# Mutating a minibinder against an aminotransferase SIS domain

The target is the SIS domain of glutamine--fructose-6-phosphate aminotransferase [isomerizing] from Xylella fastidiosa.

Target sequence: AESVFRGITGIQILACGTSYYAGLTARYWIEAIAGLPCQVEIASEYRYRKAYVNPQHLVVTISQSGETLDTLEALKYAKALGHRHTLSICNAPDSAIPRISELICYTRAGPEIGVASTKAFTTQLVVLFQLAVALGVLRGA

Starting binder: GLFDEIGKFFYRKDDGRDPKQMQRNFQKNFRKAYKAIVKHADDLIDNTDDKDKKARYKDFKKIFKSQVKEVLN

Co-folded model of the target and the binder:
């Protein structure tokens, strides 16, 4: 993962639902800690607009199931536009979104109960915070 | 170093690693990364003369520790 993180010049986060809000929160951390531009977009809107493309921006998808259709299609669209690098933050091994991603972080938010959905969101936030720190370390921050 | 500990969470799909084993190891690797991040923040706090930067690093450390406790508990 180090070679990818050293080469990217920005972050494009694609997600739906509560994962989208995790991305919005994380943008502050990525900009402040890593010093990288970060765009966060709802997957269903991204796939239907003419999006700005920088092939060196890392596309980060955030999902629990790995099967969210809008997120999967947005990821496919981003790859077709020319993005070279992708990372999936996902709670489900052997799912569709990680299958087409270069880099993977599998989360484990415990059994999927109503309380677990709250911990799933918090887990996504902490993983995104760790990503910001990792990028910051490589950039000398 | 710090990146090595954090990098355990972000691996290449084609490394041949077992996805379910990586998921099972999440909590263990998370605790190790937590310790490394806190240490790094402490080093930054100790090594910066800029009062505004020092306060910001302390705030980030405080928020991070609070979020981790919710995940681990």
């Amino acid at each position: 993962a180090e070679s990818v993180f050293r080469g990217i010049t920005g972050i494009q986060i694609l997600a739906c639902g509560t994962s989208y809000y995790a991305g919005l929160t994380a943008r502050y951390w990525i900009e402040a800690i890593a010093g990288l531009p970060c765009q966060v977009e709802i997957a269903s809107e991204y796939r239907y607009r003419k999006a700005y493309v920088n092939p060196q921006h890392l596309v980060v998808t955030i999902s629990q199931s790995g099967e969210t259709l809008d997120t999967l299609e947005a990821l496919k669209y981003a790859k077709a536009l020319g993005h070279r690098h992708t990372l999936s933050i996902c709670n489900a091994p052997d799912s569709a979104i990680p299958r087409i991603s270069e880099l993977i972080c599998y989360t484990r938010a415990g059994p999927e109960i109503g309380v677990a959905s709250t911990k799933a969101f918090t887990t996504q936030l902490v993983v995104l915070f760790q990503l910001a720190v990792a990028l910051g370390v490589l950039r000398g921050a | 170093g710090l990146f090595d500990e954090i990098g355990k969470f972000f691996y290449r799909k084609d490394d041949g690693r077992d996805p379910k084993q990586m998921q099972r190891n999440f909590q263990k690797n998370f605790r190790k990364a937590y310790k490394a991040i806190v240490k790094h923040a402490d080093d930054l706090i100790d090594n910066t003369d800029d009062k505004d930067k020092k306060a910001r690093y302390k705030d980030f450390k405080k928020i991070f520790k609070s979020q981790v406790k919710e995940v681990l508990n």

All structures and binding effects described here are computed predictions rather than laboratory measurements.

## Q to W at position 67

What does tryptophan do here, in the binder's third helix?

Prediction: The mutant is expected to fare about the same, so the starting design stays. Neither version can be placed reliably on the target, leaving no contacts to compare.

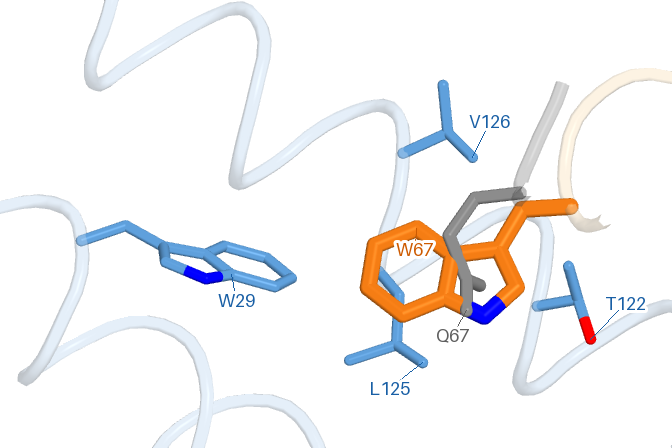
Q to W at position 67, with the old side chain gray, the new one orange, and target W29, T122, L125 and V126 blue. Here and below, any dashes link polar atoms that lie close in one sampled model; the text goes by what most predictions agree on, which may be fewer bonds.

## F to L at position 3

What if leucine replaces this ring in the first helix?

Prediction: The modelled interface improves, making this the best design so far. The binder now takes a defined position, with L3 against target A134, V137 and L138. Leucine may fit this hydrophobic helical patch more easily than a rigid ring.

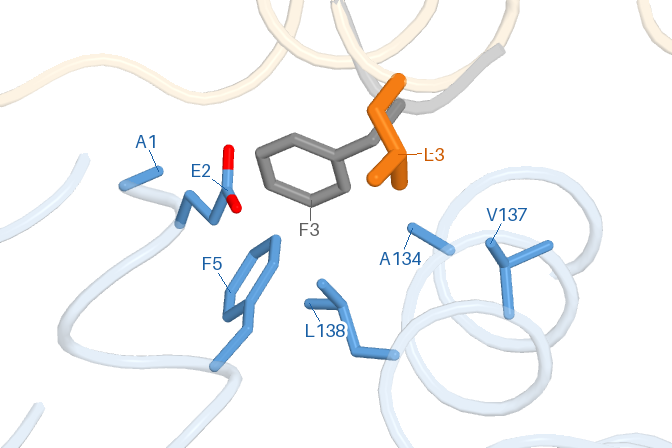
F to L at position 3, with target A134, V137 and L138.

## Y to Q at position 11 and Q to W at position 67

How do these loop and helix mutations fare together?

Prediction: The pair is predicted to be damaging and is dropped. Beforehand, binder Y11 touches target I104 and shares a backbone hydrogen bond with it, while binder Q67 meets target T122. The mutant has no reliable placement, and neither mutation alone can be blamed.

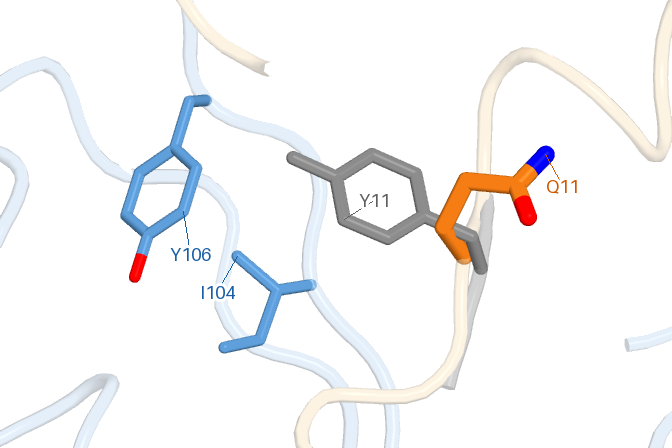
Y to Q at position 11, with target I104 and Y106.

## Y to F at position 11

Does this tyrosine's hydroxyl matter?

Prediction: Its removal is predicted to be tolerated, without gain, so Y11 stays. Binder F11 preserves the backbone bond to target I104 and rests against I104 and Y106, suggesting that the hydroxyl adds little.

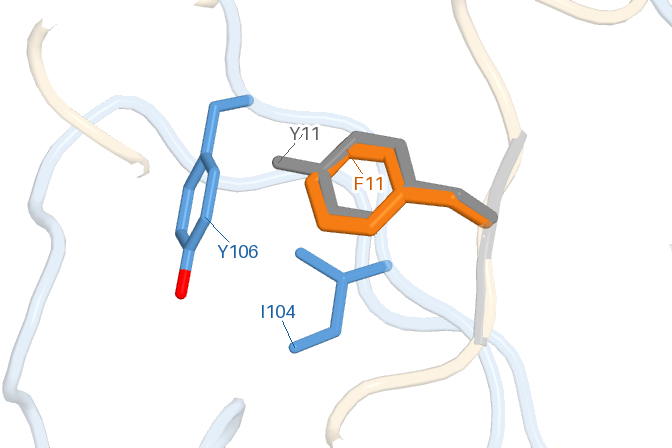
Y to F at position 11, with target I104 and Y106.

## Q to I at position 23 and A to Y at position 41

What follows from these two mutations in the second helix?

Prediction: The mutant is predicted to bind far better, and both mutations are kept. Binder Q23 hydrogen-bonds to the backbone of target N91 and T107. Isoleucine gives up those bonds, keeps touching target P93, Y106 and R108, and adds A109. Binder Y41 reaches target F129, whereas alanine has no steady partner. Extra buried nonpolar surface may explain the gain, though the two contributions cannot be separated.

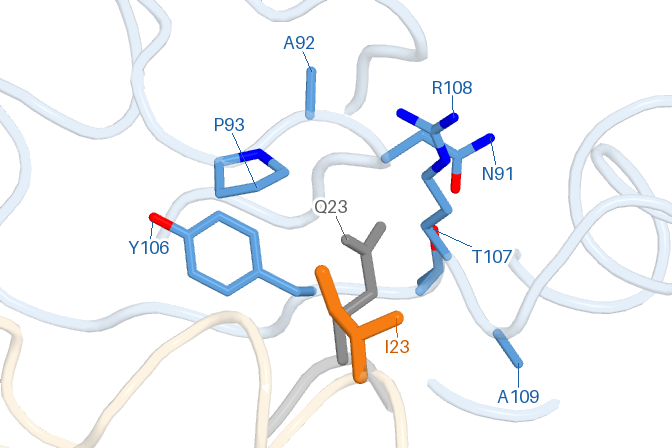
Q to I at position 23, with target N91, P93 and Y106 through A109.

## F to Y at position 64

What does adding a hydroxyl to this third-helix ring do?

Prediction: It is predicted to be advantageous and is carried forward. Binder Y64 retains the contact with target F129 and also touches and hydrogen-bonds to Q130. Tyrosine plausibly suits a spot where an aromatic ring neighbors a polar amide.

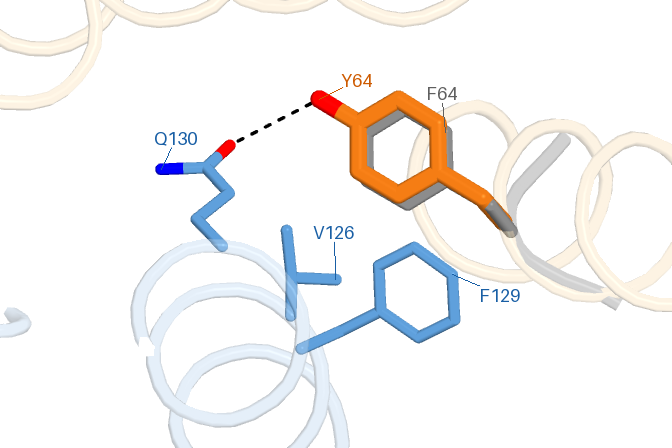
F to Y at position 64, with target V126, F129 and Q130.

## R to F at position 12

What if a ring replaces this charge in the binder's loop?

Prediction: The modelled interface holds level, and R12 stays. Arginine forms a salt bridge with target E102 and touches L103. Phenylalanine lies against target A1, V4, E102 and L103, perhaps offsetting the lost bridge through broader contact.

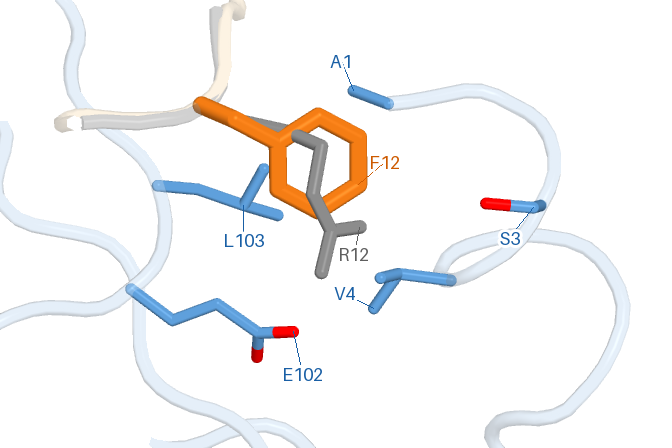
R to F at position 12, with target A1, V4, E102 and L103.

## Y to I at position 11 and F to I at position 60

How does isoleucine fare in place of both rings?

Prediction: The modelled interface deteriorates, so neither mutation is kept. Binder I11 holds the backbone bond to target I104 but loses Y106. Binder F60 spans target Y28, W29, A32, I33 and F129, while isoleucine reaches only the last two. Reduced coverage is a likely cause, but either mutation could be responsible.

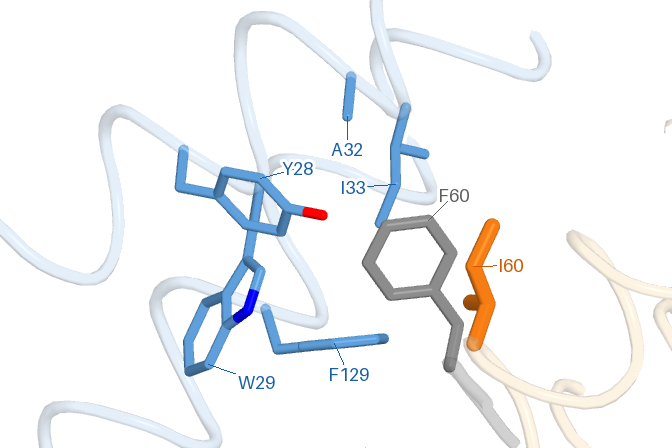
F to I at position 60, with target Y28, W29, A32, I33 and F129.

## Q to D at position 27

What does a negative charge do here in the second helix?

Prediction: Binding is expected to stay about the same, and Q27 remains. Glutamine has no consistent partner, whereas aspartate forms a salt bridge with target R108. Contacts lost elsewhere, including binder E70 with target K119, may cancel the benefit.

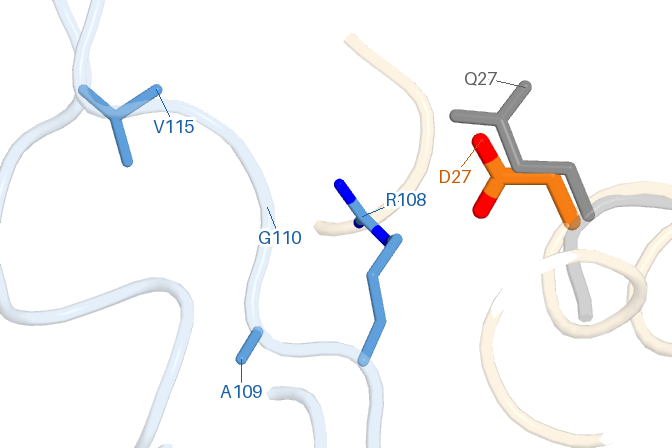
Q to D at position 27, with target R108, A109, G110 and V115.

## F to L at position 30

How does a smaller hydrophobic residue fare midway along the second helix?

Prediction: The mutant is predicted to bind better and becomes the best design so far. Binder F30 presses against target V126 and V127, while leucine only grazes V126 and Q130, which alone does not explain the gain. It may let other residues settle, since binder F26 now meets target V127 and binder Q67 meets target L125.

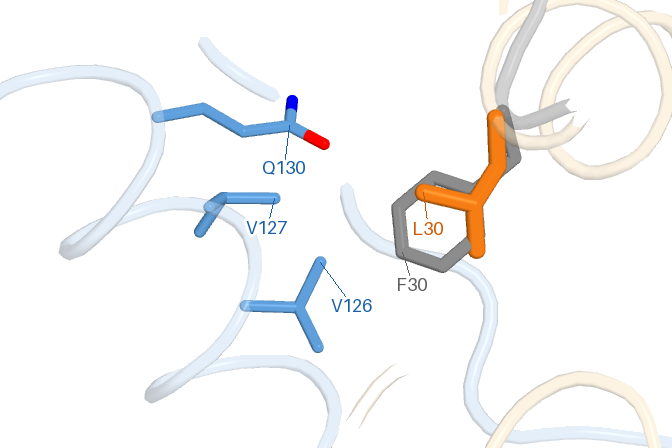
F to L at position 30, with target V126, V127 and Q130.

## R to L at position 12

What happens with leucine in place of the loop arginine?

Prediction: The mutation is predicted to be tolerated, with no advantage, and is not kept. Binder L12 touches target E102 and L103 without the salt bridge, again suggesting that this charge is dispensable.

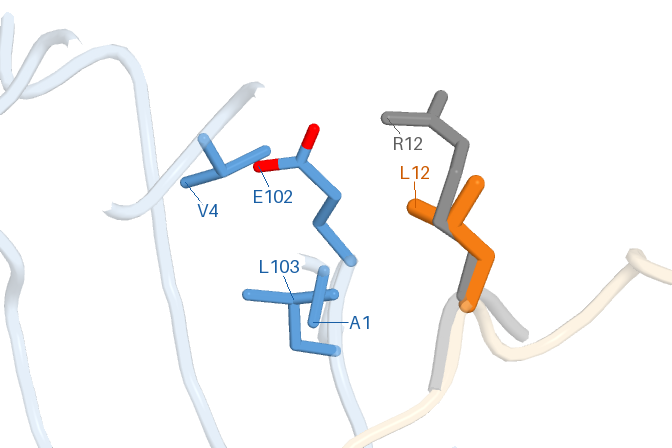
R to L at position 12, with target A1, V4, E102 and L103.

## K to N at position 13

What if a short amide replaces the loop lysine?

Prediction: The modelled interface is about as good, so K13 stays. Both residues touch target I104 and share a backbone hydrogen bond with E102. Lysine also leans on target R99 and bonds to its backbone. Asparagine loses that packing but bonds to the backbone of target P98, R99 and S101, apparently an even trade.

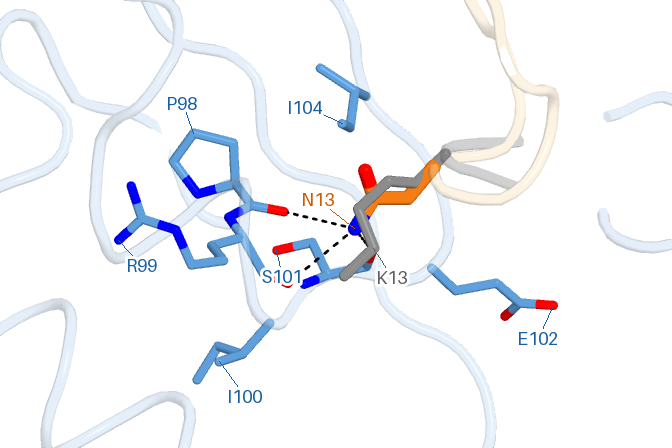
K to N at position 13, with target P98, R99, S101, E102 and I104.

## K to L at position 13

What if leucine replaces that lysine?

Prediction: The mutant is predicted to bind far worse and is dropped. The binder sits differently, with L13 against target A134 instead of R99, E102 and I104. Since asparagine is tolerated, the original arrangement probably depends on a side chain that can hydrogen-bond, rather than on charge.

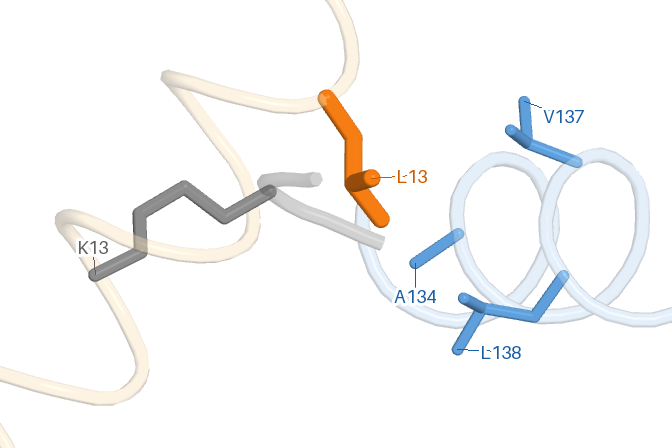
K to L at position 13, with the old binder laid onto the new pose beside target A134, V137 and L138.

## F to W at position 9

What does a larger ring do in the first helix?

Prediction: Expected binding is essentially unchanged, and F9 stays. Phenylalanine only brushes target I104, C105, V127 and Q130, while tryptophan sits more firmly against C105 and V127. Binder Y11 and K13 lose some packing, possibly balancing that gain.

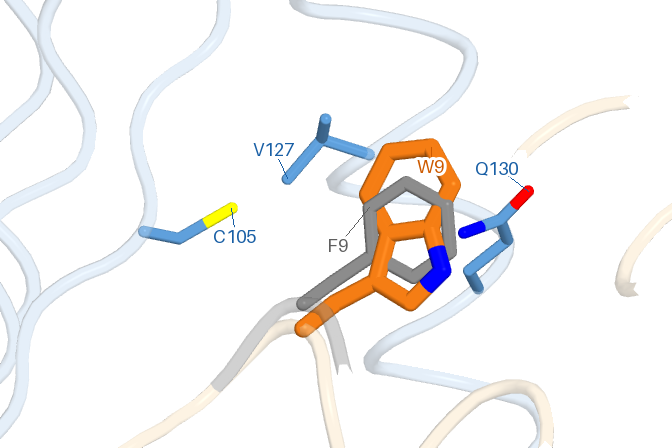
F to W at position 9, with target C105, V127 and Q130.

## The resulting design

The best design overall carries L3, I23, L30, Y41 and Y64. It has a confidently modelled interface and is predicted to bind far better than the start.

Final binder: GLLDEIGKFFYRKDDGRDPKQMIRNFQKNLRKAYKAIVKHYDDLIDNTDDKDKKARYKDFKKIYKSQVKEVLN

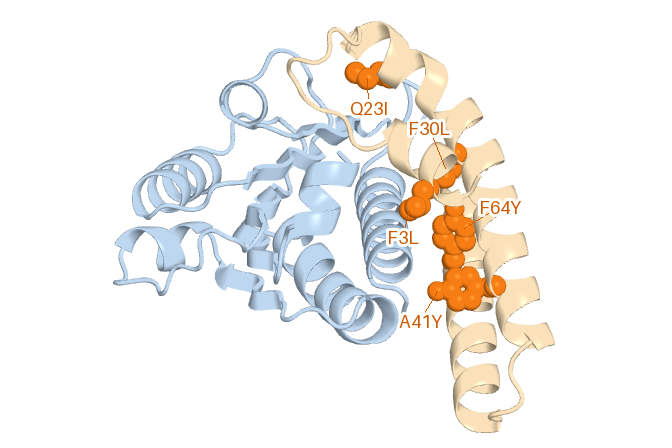
The whole final complex, with the target pale blue, the binder pale orange and side chains that differ from the start as orange spheres.

## What does this target want from a binder?

The predictions favor hydrophobic side chains sized to their sites on the target's helices. Leucine is preferred to phenylalanine at binder positions 3 and 30. Binder Y41, F60 and Y64 gather around target F129, with tyrosine at 64 also bonding to target Q130. Binder I23, favored together with Y41, covers target P93 and Y106. Binder I6 and F10 supply further hydrophobic contact, though neither is varied.

Along the target strand around I104, the predictions favor backbone pairing by the binder's loop, with tyrosine or phenylalanine at position 11 and a hydrogen-bond donor such as lysine or asparagine at 13. Position 12 accepts arginine or a hydrophobic residue, and a salt bridge from position 27 brings no net gain.

The predictions argue most strongly against leucine at binder position 13. They also disfavor replacing both rings at 11 and 60 with isoleucine, and combining glutamine at 11 with tryptophan at 67.